Researcher: The target is a ferredoxin, with this sequence: MGKYKLEHDRPNCIGCGACAAVCPEFWEMVEDGKSDIKGAPTRSDHWQEAEFDEKDFEGNKEAADACPVNVIHITNKETGEKVI

The binder is a nanobody, numbered sequentially along its chain, and it starts as: QVQLQESGGGLVQAGGSLRLSCAASGGDLDFKAMAWFRQAPGKAREFAAGISKFGRLIDYEDSVKGRFTISRDNAKNTMYLQMNSLKPEDTAVYYCAAPHFFNFLSRNREEGYDYWGKGTQVTVSS

This is the structural model for those sequences.
Amino acid sequence: MGKYKLEHDRPNCIGCGACAAVCPEFWEMVEDGKSDIKGAPTRSDHWQEAEFDEKDFEGNKEAADACPVNVIHITNKETGEKVI
Amino acid sequence: QVQLQESGGGLVQAGGSLRLSCAASGGDLDFKAMAWFRQAPGKAREFAAGISKFGRLIDYEDSVKGRFTISRDNAKNTMYLQMNSLKPEDTAVYYCAAPHFFNFLSRNREEGYDYWGKGTQVTVSS
Repeated sequence: MGKYKLEHDRPNCIGCGACAAVCPEFWEMVEDGKSDIKGAPTRSDHWQEAEFDEKDFEGNKEAADACPVNVIHITNKETGEKVI
Repeated sequence: QVQLQESGGGLVQAGGSLRLSCAASGGDLDFKAMAWFRQAPGKAREFAAGISKFGRLIDYEDSVKGRFTISRDNAKNTMYLQMNSLKPEDTAVYYCAAPHFFNFLSRNREEGYDYWGKGTQVTVSS
């Protein structure tokens, strides 16, 4: 059960590669030049969603911080806090 | 206002070591990256090493790879540069830098950084 929700506004991703470089455990570049959250289902609005635990916070936070268009979001599910 | 203060510079013989520190104070100190730049006499200021907030992204200029080690202690708001096997060509003023907004594509360039220290002189004699 993941403590954090990870969301990717994939339609607005520009494919800079930062998230895959910083956190390859969760992120990969794919054929259309954008990044995916590995294994994440795609919502009807074309966003992607996954969960992760505290051990993966640093990697995903750095991925979100490195995104030049700020399309990666993290919510603490226990507190409801939008981390980024 | 954010202030960056370098320390640890000095005169050292070739083959020696120095450890530089950069202490950050004032303002919002949650930097997503920090970097060391250096300016040798008569040259432009150039990137030496950079480190992201949690250290998952570390870059070195080619001439310092294997000799310099960058690190940071976020609890102390301090970045370090361990410089081993120093050479006369490492002689420069070393500057600490931090961005207002981290730009991954500019992480190795001066324009990626907004806050700068005043520099610390490192002189390596033969």

Where does it sit?

Modeller: Against helical parts of the target, where a nonpolar patch of A18, V22 and A66 adjoins the charged residues E58, K61, E62 and D65, with E25 in a nearby loop. The binder's CDR2 lies around target E62, CDR1 reaches D65, and CDR3 touches the alanines. Every structure and effect on binding here is a computed estimate, plausible but unmeasured.

Researcher: What about K32N+L57I? Binder K32, in CDR1, rests on target D65 near the like charge of K61, while binder L57, in CDR2, only grazes E62.

Modeller: The pair is predicted to impair binding, so the starting design remains the running best. No reliable pose emerges. Asparagine removes a possible repulsion, but losing a long, positive side chain beside target D65 may cost more.

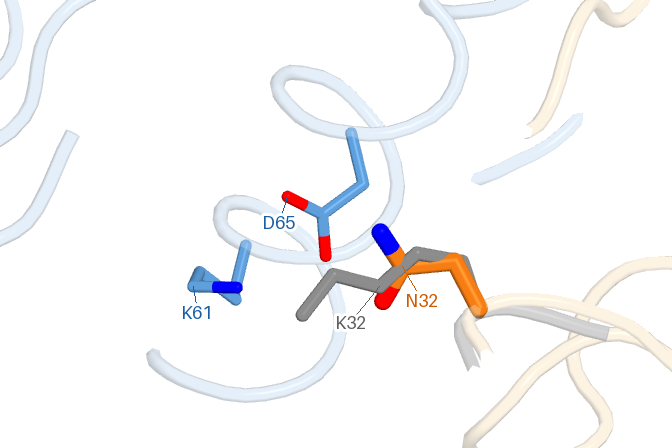
K32N is shown near target K61 and D65, with the old side chain gray, the new one orange and target residues blue. In every panel, a dashed line is a polar contact in that particular model; a bond that most other predictions lack is treated as absent in the text.

Researcher: And F54R+L57H? Binder F54 lies against target E58, K61 and E62, and its backbone hydrogen-bonds to E62. L57 again has just that light touch.

Modeller: This variant is predicted to be damaging, and its placement is uncertain. Arginine might seem suited to glutamates, but it could be repelled by target K61, and it gives up a ring that covers the nonpolar stems of those side chains.

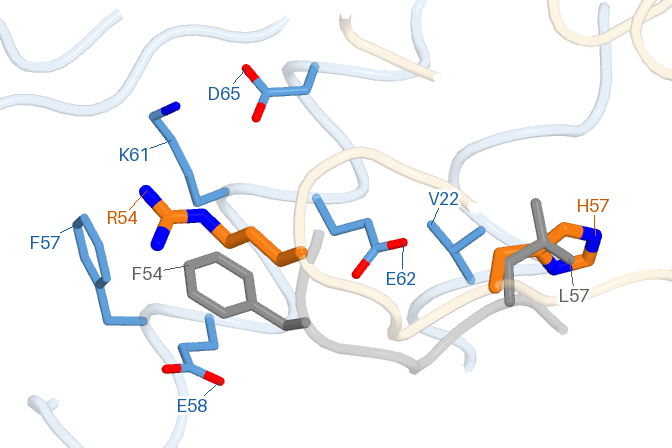
F54R+L57H is shown with target V22, E58, K61, E62 and D65.

Researcher: In R56M+F102T, binder R56 starts with a salt bridge to target E25, a hydrogen bond to the V22 backbone, and packing against G59 and E62. F102, in CDR3, leans on target A66.

Modeller: Binding is predicted to be impaired, with no settled pose. Methionine has length but cannot supply arginine's charge or donate its hydrogen bond. Threonine also offers less nonpolar surface, so either replacement could be responsible.

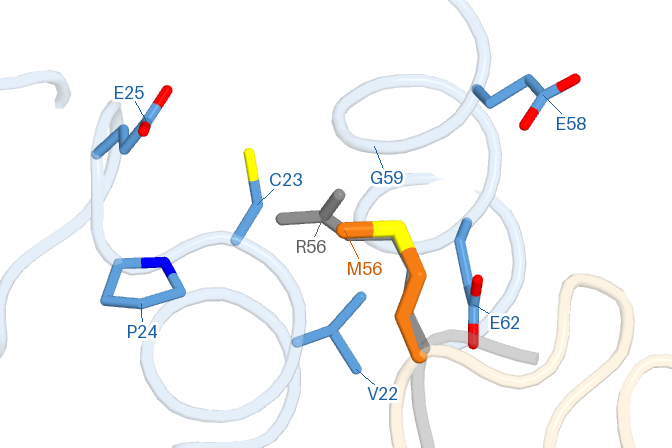
R56M is shown with target V22, E25, G59 and E62.

Researcher: Does R56Y+L57G differ? It replaces the same arginine bridging to target E25, and the leucine skimming E62.

Modeller: It too is predicted to be damaging, and the binder has no dependable position. Tyrosine cannot form the salt bridge, and glycine may loosen CDR2.

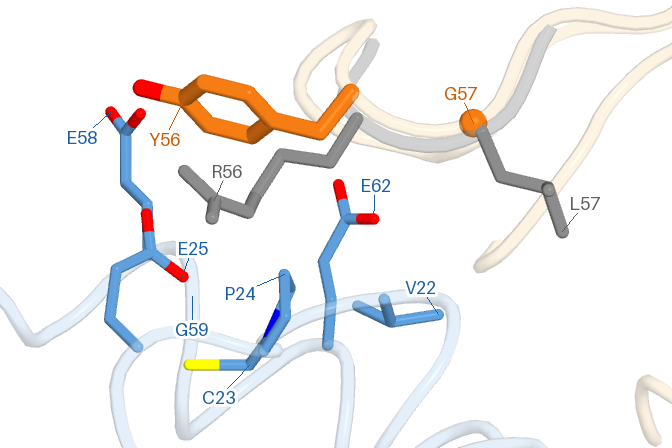
R56Y+L57G is overlaid on the earlier pose, near target V22, E25, G59 and E62.

Researcher: Consider F54Y+L57F+F101Y. Binder F54 covers target E58, K61 and E62, L57 brushes E62, and F101, in CDR3, has no consistent contact.

Modeller: Together they are predicted to impair binding. The replacements are chemically modest, and without a trustworthy pose the contacts don't explain the loss.

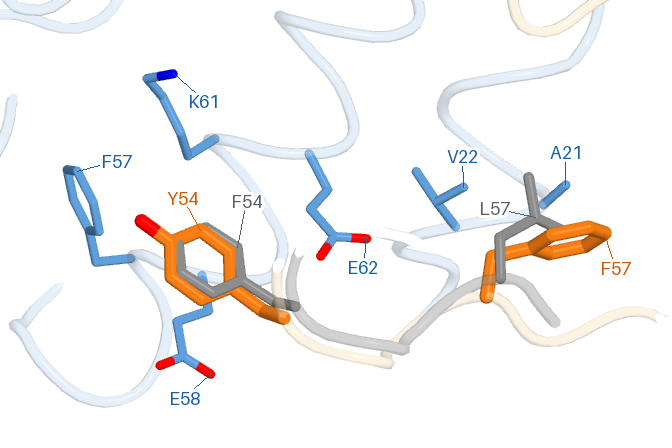
F54Y+L57F is shown with target A21, V22, E58, K61 and E62.

Researcher: How about F54A+F102S, replacing the binder's rings on target E58, K61 and E62 and on A66?

Modeller: That is predicted to be damaging, and no clear binding mode appears. Both side chains shrink, probably leaving too little surface against the helix.

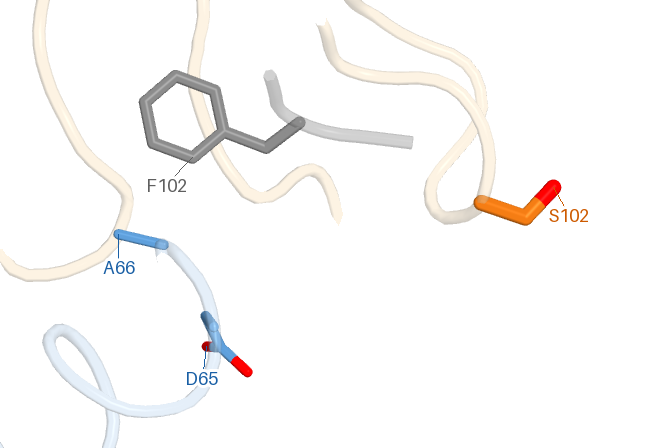
F102S is overlaid on the earlier pose, beside target D65 and A66.

Researcher: What does F54Y+F104V do? Binder F54 has those contacts around target E62, and F104, in CDR3, sits on A18.

Modeller: It is predicted to improve binding and becomes the running best. Y54 keeps the phenylalanine's contacts, while V104 touches target A66 and P68 as well as A18. Binder K32 gains a salt bridge to D65, the K53 backbone a hydrogen bond to E62, and R56 packing on V22, though F102 leaves A66. The smaller valine may let CDR3 settle closer, but neither replacement is tested alone.

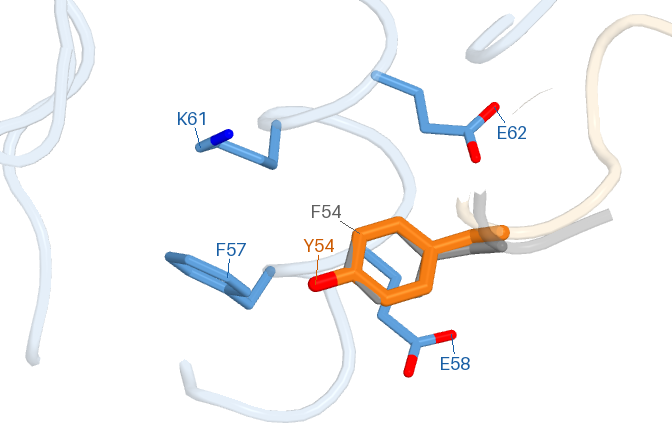
F54Y is shown against target E58, K61 and E62.

Researcher: From there, V104M+L105F? Binder V104 nestles among target A18, A66 and P68, and L105 rests on P68.

Modeller: The prediction is impaired binding, with the pose in doubt. Both replacements stay nonpolar but add bulk, which may crowd CDR3 in this arrangement.

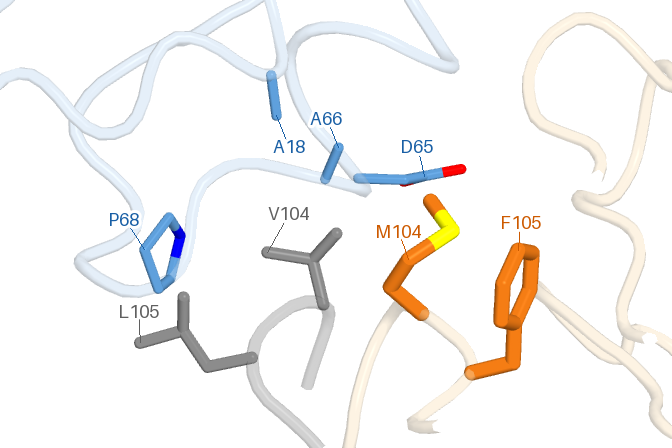
V104M+L105F is overlaid on the earlier pose, near target A18, A66 and P68.

Researcher: Take Y54A+R56D+N103D. Binder Y54 covers target E58, K61 and E62, R56 holds E25 and V22, and N103 just reaches P68.

Modeller: This is predicted to be severely damaging, and no convincing complex forms. It removes a ring, reverses the charge facing target E25 and adds another carboxylate near an acidic protein, so lost packing and repulsion probably combine.

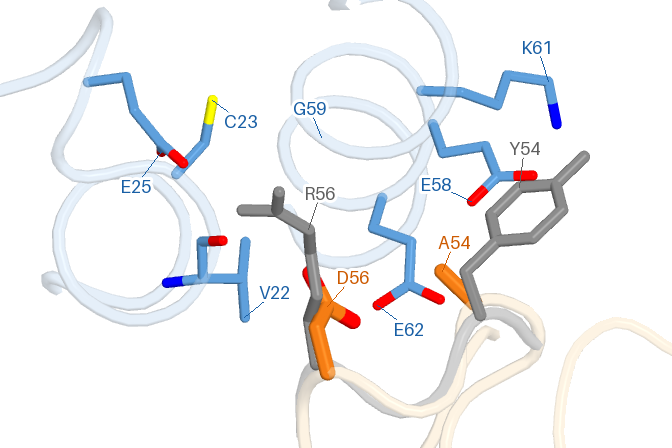
Y54A+R56D is overlaid on the earlier pose, with target V22, E25, E58, K61 and E62.

Researcher: And L57F+F101Y+V104N? Binder L57 now lies on target V22, F101 still lacks a regular partner, and V104 contacts A18, A66 and P68.

Modeller: The combination is predicted to impair binding greatly, leaving the pose unresolved. A polar amide may fit poorly into the nonpolar spot valine occupies in this pose, though the other replacements could contribute.

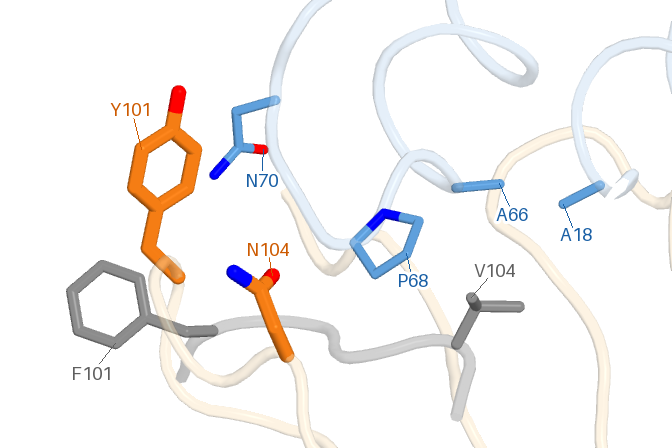
F101Y+V104N is overlaid on the earlier pose, near target A18, A66 and P68.

Researcher: What of Y54F+R56P? It restores the original ring against target E58, K61 and E62, and replaces the binder arginine that engages V22, E25, G59 and E62.

Modeller: It is predicted to be very damaging, with no reliable placement. Phenylalanine makes the same contacts as tyrosine in the starting design, so proline is the likelier cause. It lacks both the charge and the backbone NH, and it constrains the loop.

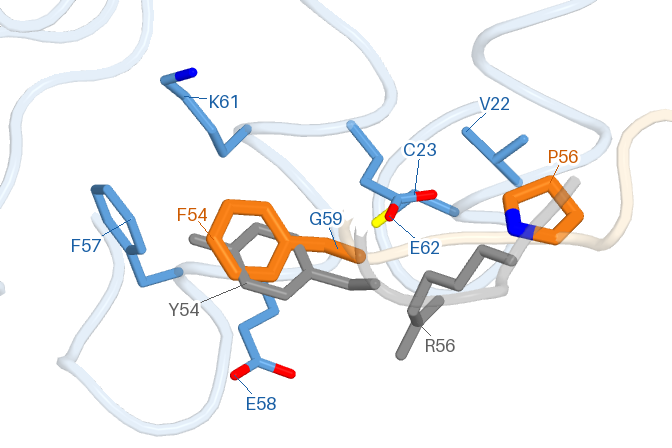
Y54F+R56P is overlaid on the earlier pose, with target V22, E58, G59, K61 and E62.

Researcher: Then A33L+L57F+F101Y? Neither binder A33, in CDR1, nor F101 steadily touches the target, and L57 rests on V22.

Modeller: This variant is predicted to improve binding greatly and is the new running best. The pose shifts, putting F57 on target A21 and Y101 on C16 and P68. Binder K32 gains a hydrogen bond to the D65 backbone and packs against A66. In exchange, Y54 leaves E58 and K61, R56 loses its backbone bond to E62, and binder D30 approaches the like charge of D65.

L33 itself makes no steady target contact. Since L57F and F101Y also appear in unfavorable variants, the leucine may support the loops from within, but their other accompanying replacements differ too.

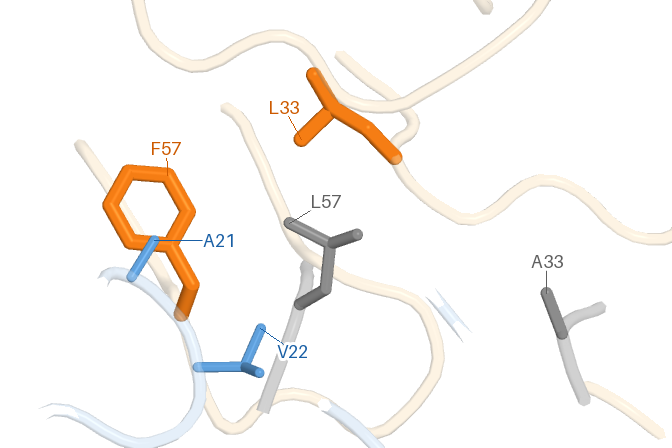
A33L+L57F is shown with target A21 and V22.

Researcher: On that background, K53Y+G55N+R56K? Binder K53 has a salt bridge to target D65 and a backbone bond to E62, G55 grazes E62, and R56 still holds E25 and V22.

Modeller: These are predicted to impair binding severely, and the pose becomes uncertain. Tyrosine forfeits a salt bridge, and asparagine may strain the turn. Lysine retains the charge at 56, but may not span target E25 and the V22 backbone as arginine's broad tip does.

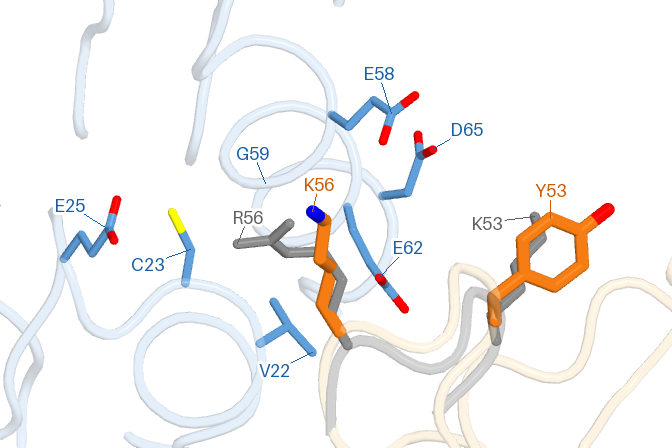
K53Y+R56K is shown with target V22, E25, E62 and D65.

Researcher: What about Y101F+F102D? Binder Y101 lies on target C16 and P68, and F102 now covers A18 and A21.

Modeller: The pair is predicted to be highly damaging, without a credible pose. Pressing a carboxylate against alanines seems a more likely cause than losing a hydroxyl.

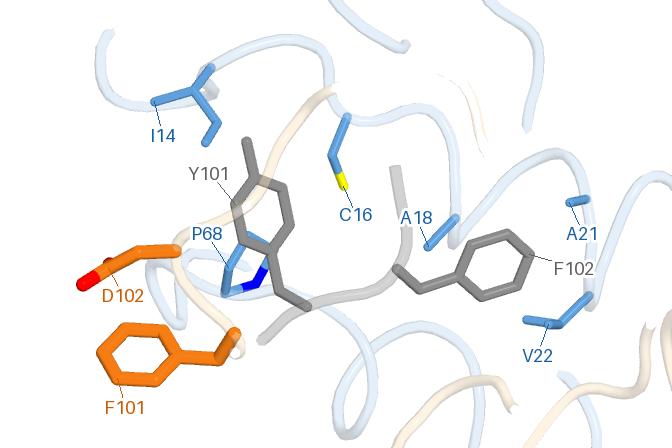
Y101F+F102D is overlaid on the earlier pose, near target C16, A18, A21 and P68.

Researcher: And K53T+F57V, replacing the binder lysine paired with target D65 and the ring on A21?

Modeller: Binding is predicted to be much impaired, and no position is well supported. Threonine cannot keep the salt bridge, and valine may be too short to cover the alanine.

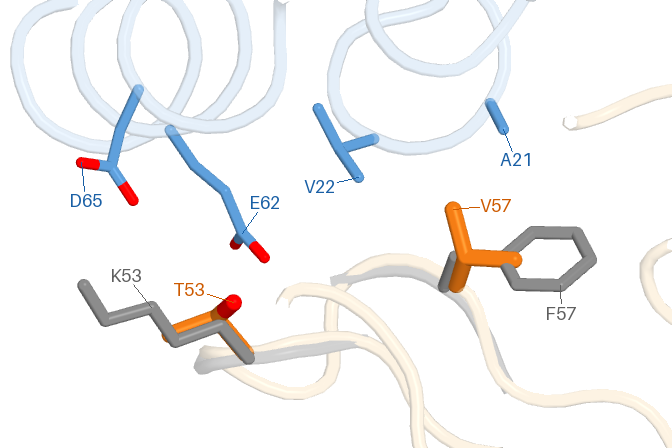
K53T+F57V is overlaid on the earlier pose, with target A21, V22, E62 and D65.

Researcher: In S52A+Y101F, each binder residue gives up a hydroxyl. S52 hydrogen-bonds to target E62, and Y101 contacts C16 and P68.

Modeller: That is predicted to be severely damaging. F101 keeps its packing, whereas A52 merely brushes target V22 and E62. The missing hydrogen bond is the likeliest explanation, since a covered carboxylate needs polar partners, though the tyrosine hydroxyl may also matter.

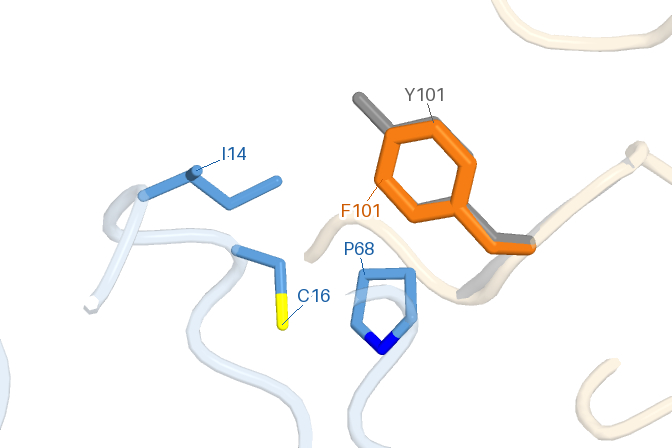
Y101F is shown with target I14, C16 and P68.

Researcher: How does V104N+L105F fare? Binder V104 now sits on target G17 and makes a backbone-to-backbone hydrogen bond with C16, while L105 has no lasting contact.

Modeller: It is predicted to be advantageous and takes over as the running best. N104 keeps those contacts and adds target A21, and F105 packs against C16 and M29. Each replacement appears earlier in an unfavorable variant, so the shifted pose may be what gives the amide a suitable setting and the ring a surface to cover.

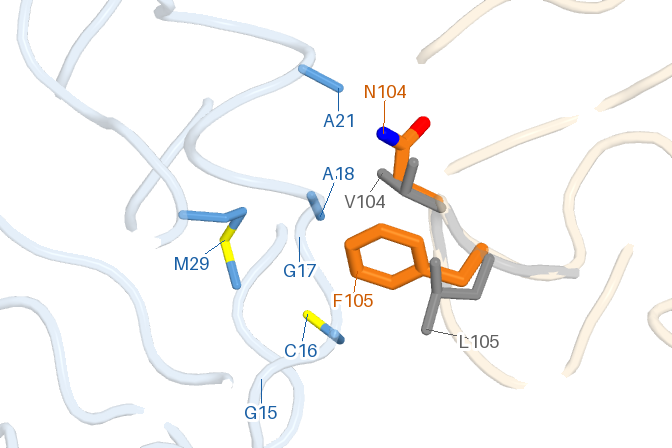
V104N+L105F is shown with target C16, G17, A21 and M29.

Researcher: What about K53R+F57L+N104Y? Binder K53 bonds to target E62 and D65, F57 now spans A21 and V22, and N104 meets C16, G17 and A21.

Modeller: This variant is predicted to impair binding greatly. R53 and Y104 preserve their predecessors' contacts, while L57 keeps target A21 but loses V22. Thinner nonpolar coverage may contribute, but the contacts hardly explain so large a drop.

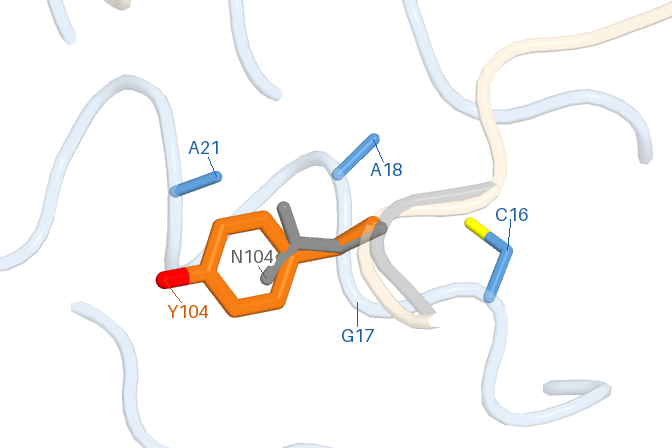
N104Y is shown with target C16, G17, A18 and A21.

Researcher: And K32R+S52L? Binder K32 packs on target D65 and A66 and bonds to both the side chain and backbone of D65. S52 hydrogen-bonds to E62.

Modeller: It is predicted to be very damaging, with no dependable pose. Leucine, like alanine, cannot donate the serine's hydrogen bond, and it may crowd target E62. Arginine's bulkier tip could also fit poorly.

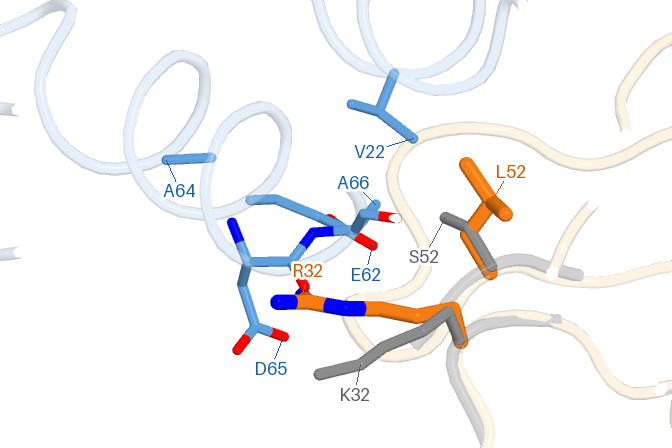
K32R+S52L is overlaid on the earlier pose, near target V22, E62, D65 and A66.

Researcher: Which design is best overall?

Modeller: The one carrying A33L+F54Y+L57F+F101Y+F104N+L105F relative to the start. It has a confidently modelled interface and is predicted to bind far better. Its sequence is: QVQLQESGGGLVQAGGSLRLSCAASGGDLDFKLMAWFRQAPGKAREFAAGISKYGRFIDYEDSVKGRFTISRDNAKNTMYLQMNSLKPEDTAVYYCAAPHYFNNFSRNREEGYDYWGKGTQVTVSS

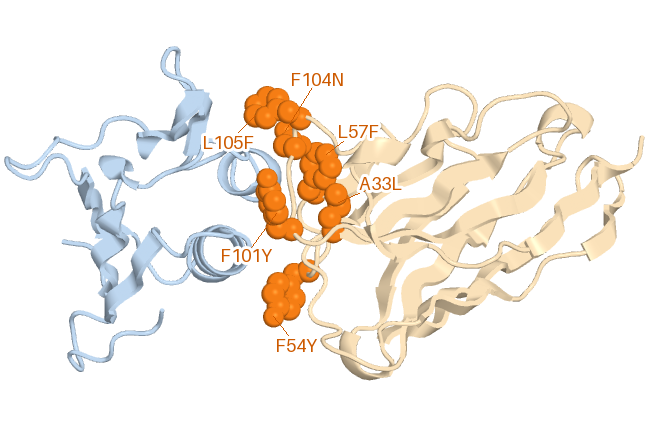
The final complex has the target in pale blue, the binder in pale orange and side chains differing from the start as orange spheres.

Researcher: So what does this target want from a binder?

Modeller: The predictions favor positive side chains at its acidic residues: binder K32 and K53 at target D65, and R56 reaching E25 and the V22 backbone. Target E62 suits a small hydrogen-bond donor at binder 52, backbone bonds from 53 and 54, and a ring at 54.

The nonpolar surface favors aromatic cover, with binder F57 and F102 over target A21 and V22, Y101 on C16 and P68, and F105 on C16 and M29. A compact residue at binder 104 suits the backbone pairing with target C16, and L33 may help indirectly.

The predictions argue against adding acidic residues, replacing R56, removing the hydroxyl at 52 or shrinking the rings. These preferences are inferred from combined replacements, and those at 104 and 105 seem especially dependent on the pose.